Designing a nanobody against an RNA-binding S4 domain-containing protein

The target, from Geosporobacter ferrireducens: MEKVILEWQLIENPEHQKIERYCHNCGKKVAFEDSLKRRKNANGKNIYEYAIYKCENGHTWNHKLAVYKSTAEIEEAAPVQTWQGSKLEILKIGAYRELDVEEIEIVIKQVRGKWRIDKLLGQQVHDLSRSQIEKYIKKGAVLLDGEKVKPSTLLKEQQRISLLLNIFI

The starting nanobody, numbered sequentially along the chain: DVQLVESGGGVVQPGGSLRLSCVASGYGLNPVYMGWYRQAPGKEREKVAHIWRLGDTKYADSAKGRFTISRDESKNTVYLQMNSLRPEDTAAYYCRALDGNTMDFYWGQGTLVTVSS

Predicted complex (target, then binder):
């Protein structure tokens, strides 16, 4: 029986890809979108990492992602997912089943923002639709800390998602 | 355009050792699984050993205790140390990878291992 363990850091929440904020240059609340550009600035003893967001008129907002005490911390903070630039693994249930994997366990190492389990899995599982993901969650193919959960359940640090691949047929 | 290139095959006497290498290259490659397979003449391809990115390994019964799979993450390279080789280990050895960015499988072209006196 083969079980695969993955470790995920939930830092870029899809629900926060577009963020409503007051734009000083527009003079009103507008939607800001993640430009996918990142910037690190040193300020005193700290190194700050920002995601650059832009409104529809091109004005910027620097969304703080992380604070580091040294460049060594930056290297440690980007371990498994970022050695190829990727933050989270893409999952195809069929590929894991071809390798005779019966369970995928995802350890949630860090959470920033609100992450629904159905939206996260809908984003990362590429061979199932969002509605299929919701169906399998309700069916008990997806457990959180060993228990069946609602599709809308918010994820927290140190939780473990179990994908029971035998039920994903 | 992912490429897997095996090396380290050759001719060795029974009881000898060989170390196979497989170097994976390609833009954006992020292997979550790498494995060694072999195919002897007239037989089906069979798994020998595999390793997951976090280090979990598994071996075929025929390889347990004699072969060791290992990975060098800094070089996207997987190795198969083969000790106490037997004539029945004679086969073409193939590297396989599952890329975590695409979830596509890739095969190398193989390296030949011949164990004979």
């Amino acid at each position: 029986m083969e079980k695969v363990i993955l470790e995920w850091q939930l830092i870029e929440n899809p629900e926060h890809q577009k963020i409503e904020r007051y734009c000083h240059n527009c003079g009103k609340k507008v939607a800001f979108e993640d430009s996918l550009k990142r910037r690190k600035n040193a300020n005193g003893k700290n190194i700050y990492e920002y995601a650059i967001y832009k409104c529809e008129n091109g004005h910027t907002w620097n969304h703080k992602l992380a604070v580091y005490k040294s460049t060594a911390e930056i290297e440690e903070a980007a371990p498994v997912q970022t050695w190829q630039g990727s933050k989270l693994e893409i999952l195809k249930i069929g590929a894991y089943r071809e390798l005779d994997v019966e369970e995928i366990e995802i350890v949630i190492k860090q959470v920033r923002g609100k992450w629904r389990i159905d939206k996260l899995l809908g984003q990362q599982v590429h061979d199932l639709s969002r509605s299929q993901i919701e169906k399998y969650i309700k069916k008990g193919a997806v457990l959180l800390d060993g228990e069946k959960v609602k599709p809308s359940t918010l994820l927290k640090e140190q939780q473990r998602i179990s994908l029971l691949l035998n039920i994903f047929i | 355009d992912v490429q897997l290139v095996e090396s380290g095959g050759g001719v060795v006497q029974p009881g000898g050792s060989l170390r196979l290498s497989c170097v994976a290259s390609g833009y954006g490659l992020n292997p979550v699984y790498m494995g060694w397979y072999r195919q002897a003449p007239g037989k089906e391809r069979e798994k020998v050993a595999h390793i997951w990115r976090l280090g979990d390994t598994k071996y075929a019964d025929s390889a347990k205790g004699r072969f060791t799979i290992s990975r060098d993450e800094s070089k996207n390279t997987v190795y198969l140390q083969m000790n106490s080789l037997r004539p029945e280990d004679t086969a073409a050895y193939y590297c396989r990878a599952l890329d975590g960015n695409t979830m596509d499988f890739y095969w190398g072209q193989g390296t030949l291992v011949t164990v004979s006196s």

All structures here are modeled, and their implications for binding are estimates that no experiment has tested.

1. Binder N101, in CDR3, grazes target S86 and I90. Would the N101→H variant be a stronger or a weaker candidate for binding? Prediction: neither; it seems equivalent. Histidine brushes only I90, so this side chain probably contributes little. The starting design remains the running best.

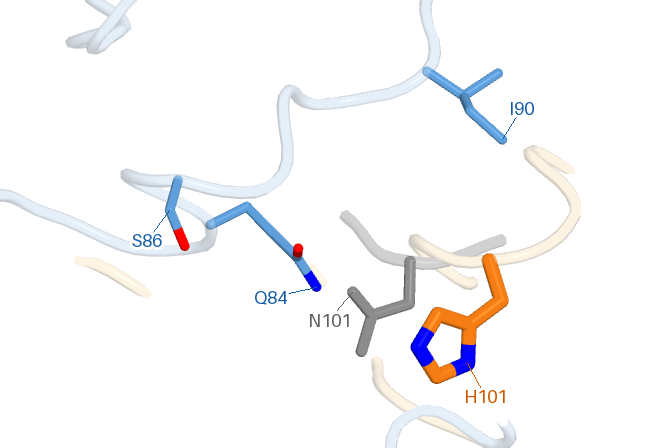
N101→H near target Q84, S86 and I90, with the old side chain gray, the new one orange and target residues blue. Each close-up shows one of several predicted models, with close polar atoms joined by dashes; the text follows the consensus of the predictions, so the two can differ.

2. Binder M103, also in CDR3, rests against target I90, L91, K92 and Y96. Is binding enhanced by M103→F? Prediction: no, diminished. Phenylalanine keeps those neighbors and adds target A95, but its rigid ring may fit less comfortably than flexible methionine. The substitution is dropped.

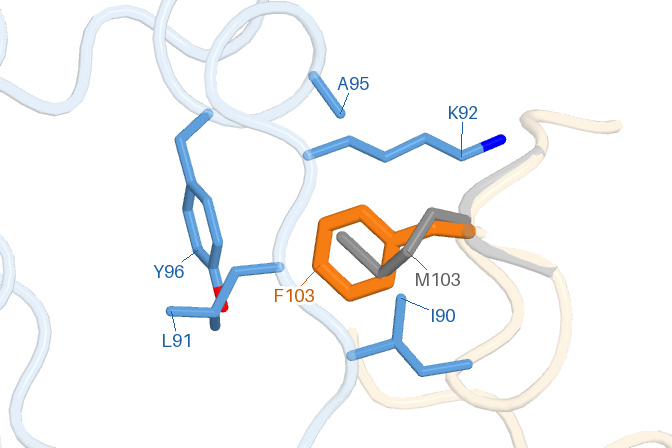
M103→F with target I90, L91, K92, A95 and Y96.

3. Binder F105, in CDR3, lies against A95, E98 and L99 on a target helix. Does F105→P strengthen binding? Prediction: no, binding gets much weaker. The variant yields no reliable model of the complex. Proline offers less nonpolar surface and restricts the backbone, either of which could unsettle the contact with the helix. F105 stays.

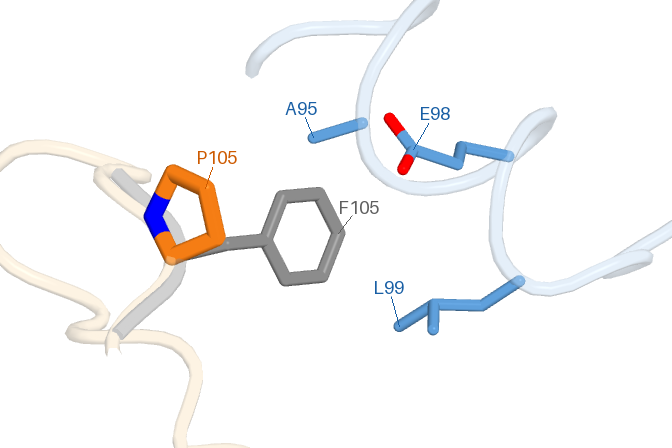
F105→P with target A95, E98 and L99.

4. Binder R96, at the base of CDR3, forms a salt bridge with target E98. What happens to binding when the binder carries R96→I? Prediction: it probably deteriorates sharply. The binder can no longer be placed with confidence. Short, uncharged isoleucine cannot pair with glutamate, which suggests that the charge pair anchors the interface. Arginine is retained.

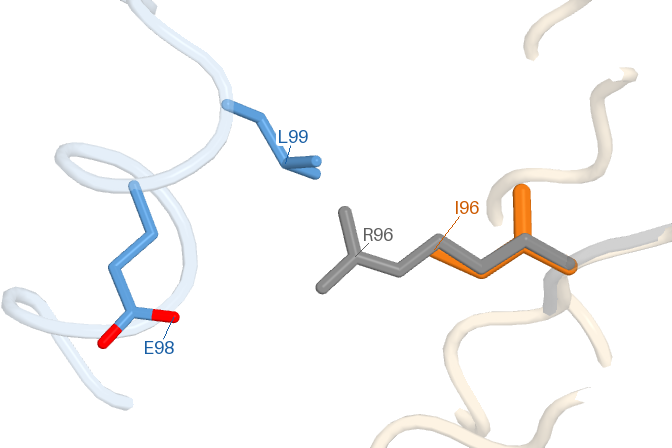
R96→I with target E98 and L99.

5. Binder N30, in CDR1, lightly touches target Q84 and S86. Would N30→S make a stronger or a weaker candidate? Prediction: stronger, it seems. Serine has no lasting contact with the target, so the contacts do not explain the gain. This variant becomes the running best.

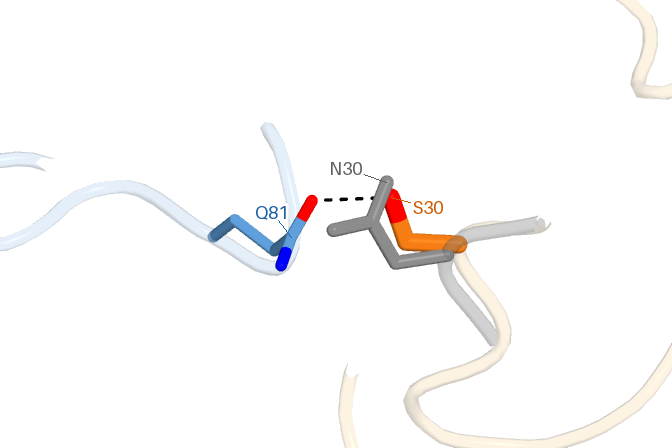
N30→S near target Q81.

6. Binder F105 covers target A95, E98 and L99. Is binding enhanced by F105→L? Prediction: yes, enhanced. Leucine covers the same residues, while binder R96 now lies against target E98 and L99, and binder L98 shifts from target A95 to L99. Binder W52 loses touch with target L99, and binder R53 loses its salt bridge to target E89. A more compact hydrophobic side chain may let its neighbors settle closer to the helix. The running best now carries N30→S/F105→L.

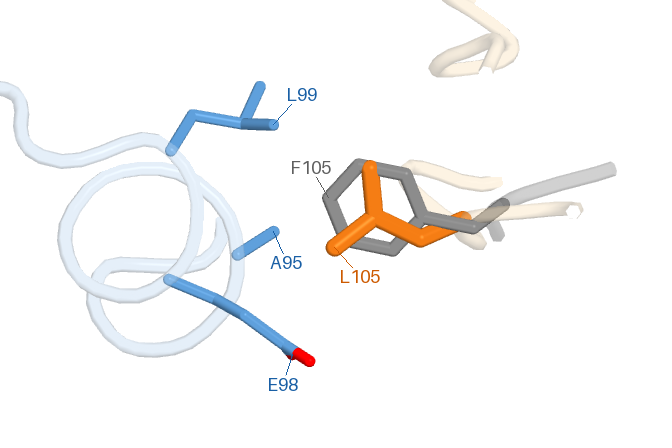
F105→L with target A95, E98 and L99.

7. Binder D104, in CDR3, makes a salt bridge with K92 in a target loop. Does D104→Y strengthen binding? Prediction: no, binding gets weaker. Tyrosine only skims K92. The lost charge pair and an awkwardly large ring are both possible causes, and this trial alone cannot separate them. Aspartate stays.

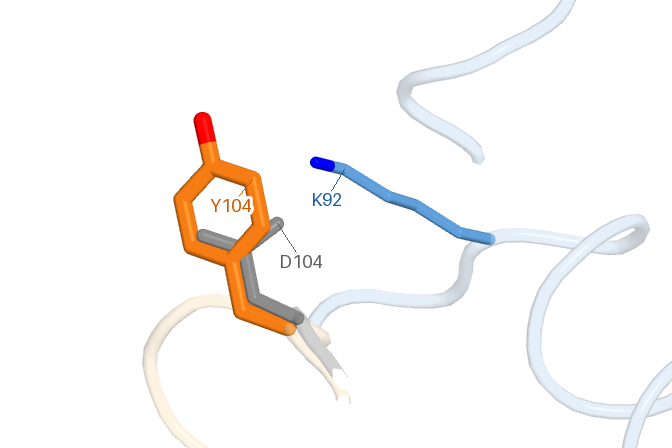
D104→Y with target K92.

8. Binder L105 nestles against target A95, E98 and L99. What happens to binding with L105→W? Prediction: it probably deteriorates greatly. Tryptophan hydrogen-bonds to E98 and still meets L99, but leaves A95. Binder R96 and L98 lose the packing they gained with leucine, although binder W52, R53 and L54 pick up contacts. The large ring likely crowds its neighbors away from the helix, a cost the new hydrogen bond does not repay. Leucine is kept.

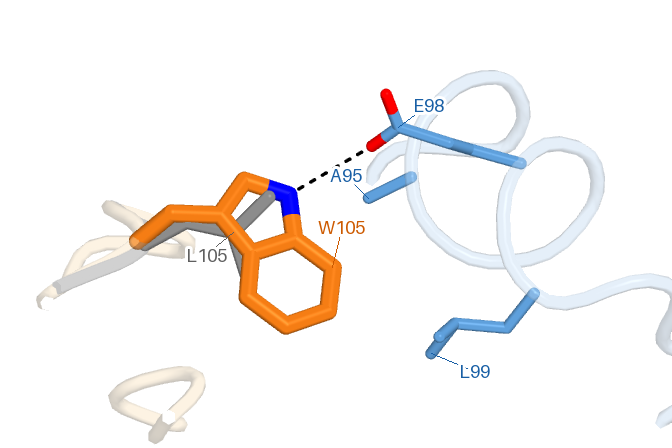
L105→W with target A95, E98 and L99.

9. Binder R96 now combines its salt bridge to target E98 with packing against E98 and L99. Would R96→M make a stronger or a weaker candidate? Prediction: far weaker, it seems. No dependable bound arrangement emerges. Methionine is long and flexible like arginine, yet fares as poorly as isoleucine, pointing to the charged tip as the feature that matters. R96 remains.

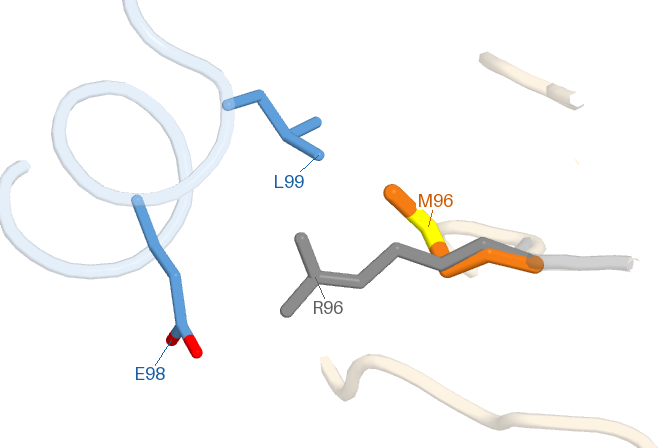
R96→M with target E98 and L99.

10. Binder M103 still contacts target I90, L91, K92 and Y96. Is binding enhanced by M103→F now that S30 and L105 are present? Prediction: no, diminished again. The ring adds target A95 as before, while binder R96 loses its packing against target E98. The repeated result suggests that the ring itself suits this spot poorly. Methionine stays.

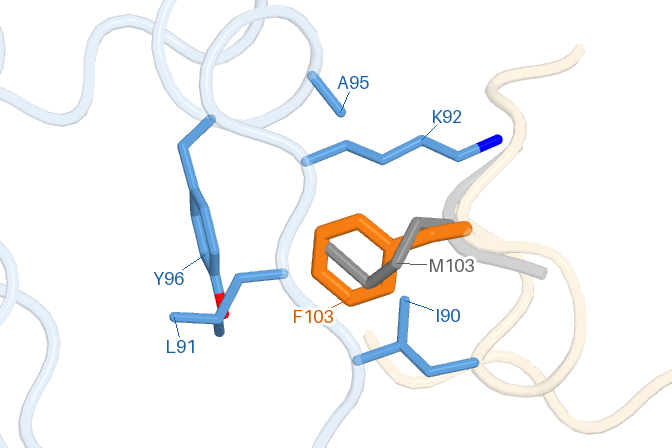
M103→F with target I90, L91, K92, A95 and Y96.

11. Binder N101 has only a glancing contact with target I90. Does N101→E strengthen binding? Prediction: no, binding stays about the same. Glutamate likewise just brushes I90. With asparagine, histidine and glutamate all comparable, the position appears too peripheral for its chemistry to matter much. The running best is unchanged.

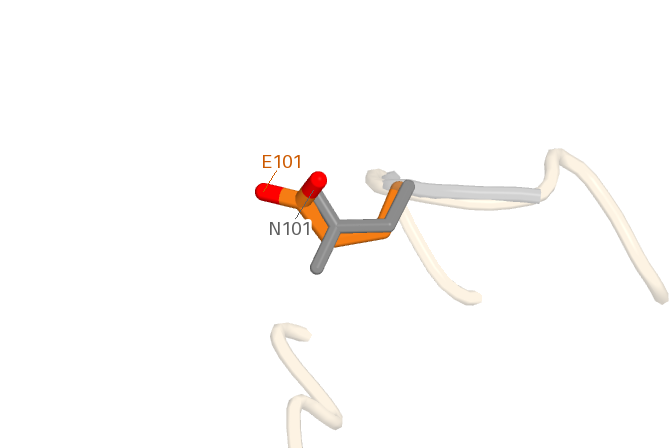
A close-up of N101→E, with no target residue near enough to be drawn.

12. Binder D104 pairs with the positive charge of target K92. What happens to binding with D104→E? Prediction: it probably stays level. Glutamate preserves the salt bridge, and the flexible lysine presumably accommodates the extra length. The substitution is not carried forward.

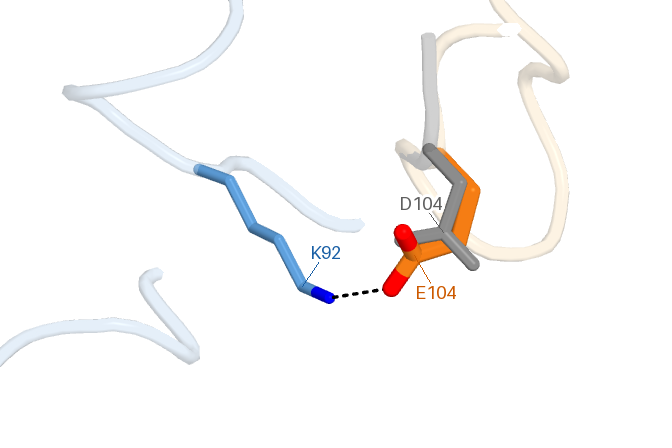
D104→E with target K92.

13. Binder Y33, in CDR1, leans on target L99. Would Y33→F make a stronger or a weaker candidate? Prediction: neither; it seems equivalent. Phenylalanine meets L99 too, so the contact apparently relies on the ring and has little need of the hydroxyl. Tyrosine is retained.

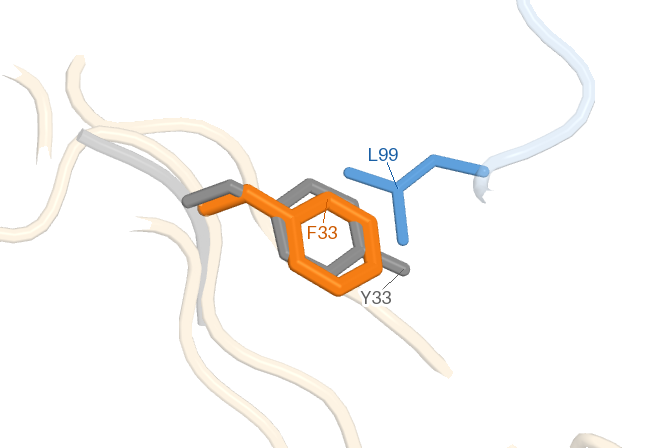
Y33→F with target L99.

14. Binder M103 lies along target I90, L91, K92 and Y96. Is binding enhanced by M103→R? Prediction: no, essentially unaltered. Arginine gives up L91 but adds a salt bridge to target E89 and a hydrogen bond to Y96. Binder L98 gains contact with target Y96, while binder R96 loses packing against target E98. A flexible chain seems tolerable here, though the new polar bonds may only offset the lost packing and the cost of shedding water. The running best keeps methionine.

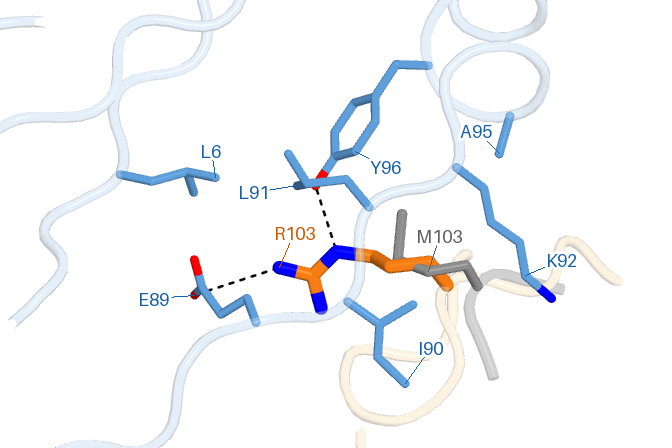
M103→R with target L6, E89, I90, L91, K92, A95 and Y96.

15. Binder T102, in CDR3, shares a backbone hydrogen bond with target K92. Does T102→N strengthen binding? Prediction: no, binding stays about the same. The bond persists, plausibly because a backbone interaction depends little on which small polar side chain is attached. Threonine stays.

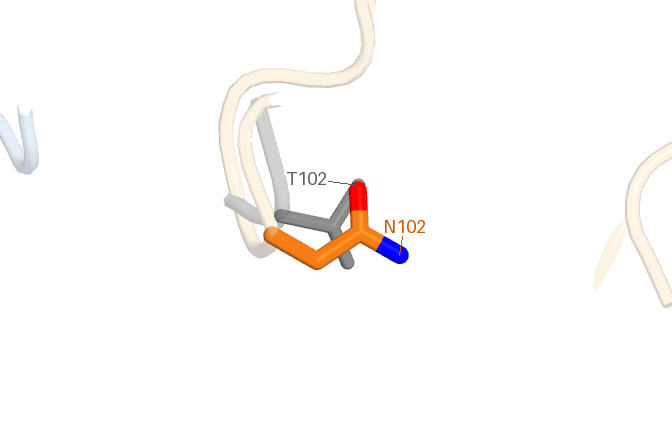
A close-up of T102→N, with no target residue close enough to appear.

16. Binder D104 still holds its salt bridge to target K92. What happens to binding with D104→S? Prediction: it probably stays level. Serine makes no sustained contact with the target, so this salt bridge appears dispensable. That makes bulk the likelier reason for tyrosine's setback in trial 7. The running best keeps aspartate.

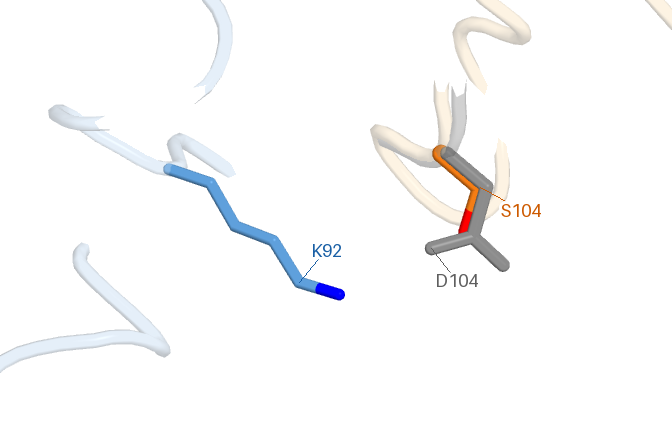
D104→S with target K92.

17. Binder M103 presses against target I90, L91, K92 and Y96. Would M103→G make a stronger or a weaker candidate? Prediction: stronger, it seems. Glycine only grazes target I90, K92 and A95, and binder T102 loses its backbone bond to K92. Elsewhere, binder V32 meets target E89, binder R53 regains its salt bridge to E89, and binder L54 packs against target E7. Removing the side chain may relieve crowding or free the backbone, letting the other loops sit better. This variant becomes the running best.

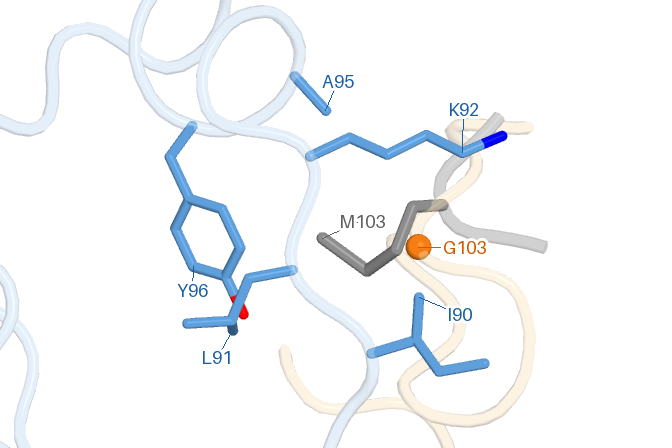
M103→G with target I90, L91, K92, A95 and Y96.

The best design overall carries N30→S/M103→G/F105→L. It is predicted to bind far better than the starting nanobody, and its interface is modeled with confidence.

Its sequence: DVQLVESGGGVVQPGGSLRLSCVASGYGLSPVYMGWYRQAPGKEREKVAHIWRLGDTKYADSAKGRFTISRDESKNTVYLQMNSLRPEDTAAYYCRALDGNTGDLYWGQGTLVTVSS

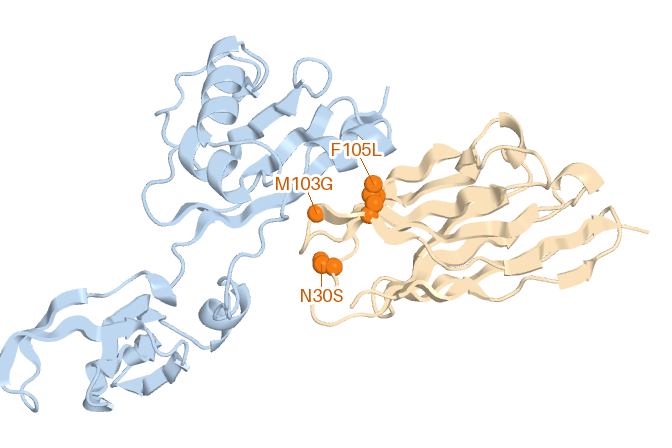
The final complex, with the target pale blue, the binder pale orange and the side chains that differ from the start shown as orange spheres.

The predictions favor a binder that fits closely against the target helix bearing A95, E98 and L99. They call for arginine at binder position 96 to pair with E98, and a medium-sized hydrophobic side chain, leucine among those tried, at 105. Binder L98 and an aromatic ring at 33 also contact target L99. Glycine is preferred at binder 103 and serine at 30, although neither makes much direct contact.

The rest of the modeled interface comes from positions that were never varied, so their importance is untested. Binder H50 and W52 hydrogen-bond to target E2, and W52 covers target V4, Y96 and V101. Binder L54 meets target I5 and E7, binder V32 and R53 engage target E89, and binder G100 bonds backbone to backbone with target I90.

Binder positions 101, 102 and 104 tolerate the small or medium polar replacements tried. The predictions argue against uncharged hydrophobic residues at binder 96, proline or tryptophan at 105, and aromatic rings at 103 or 104. For this target, they favor a comfortable fit around the pairing of binder R96 with target E98 over bulkier side chains that merely add contacts.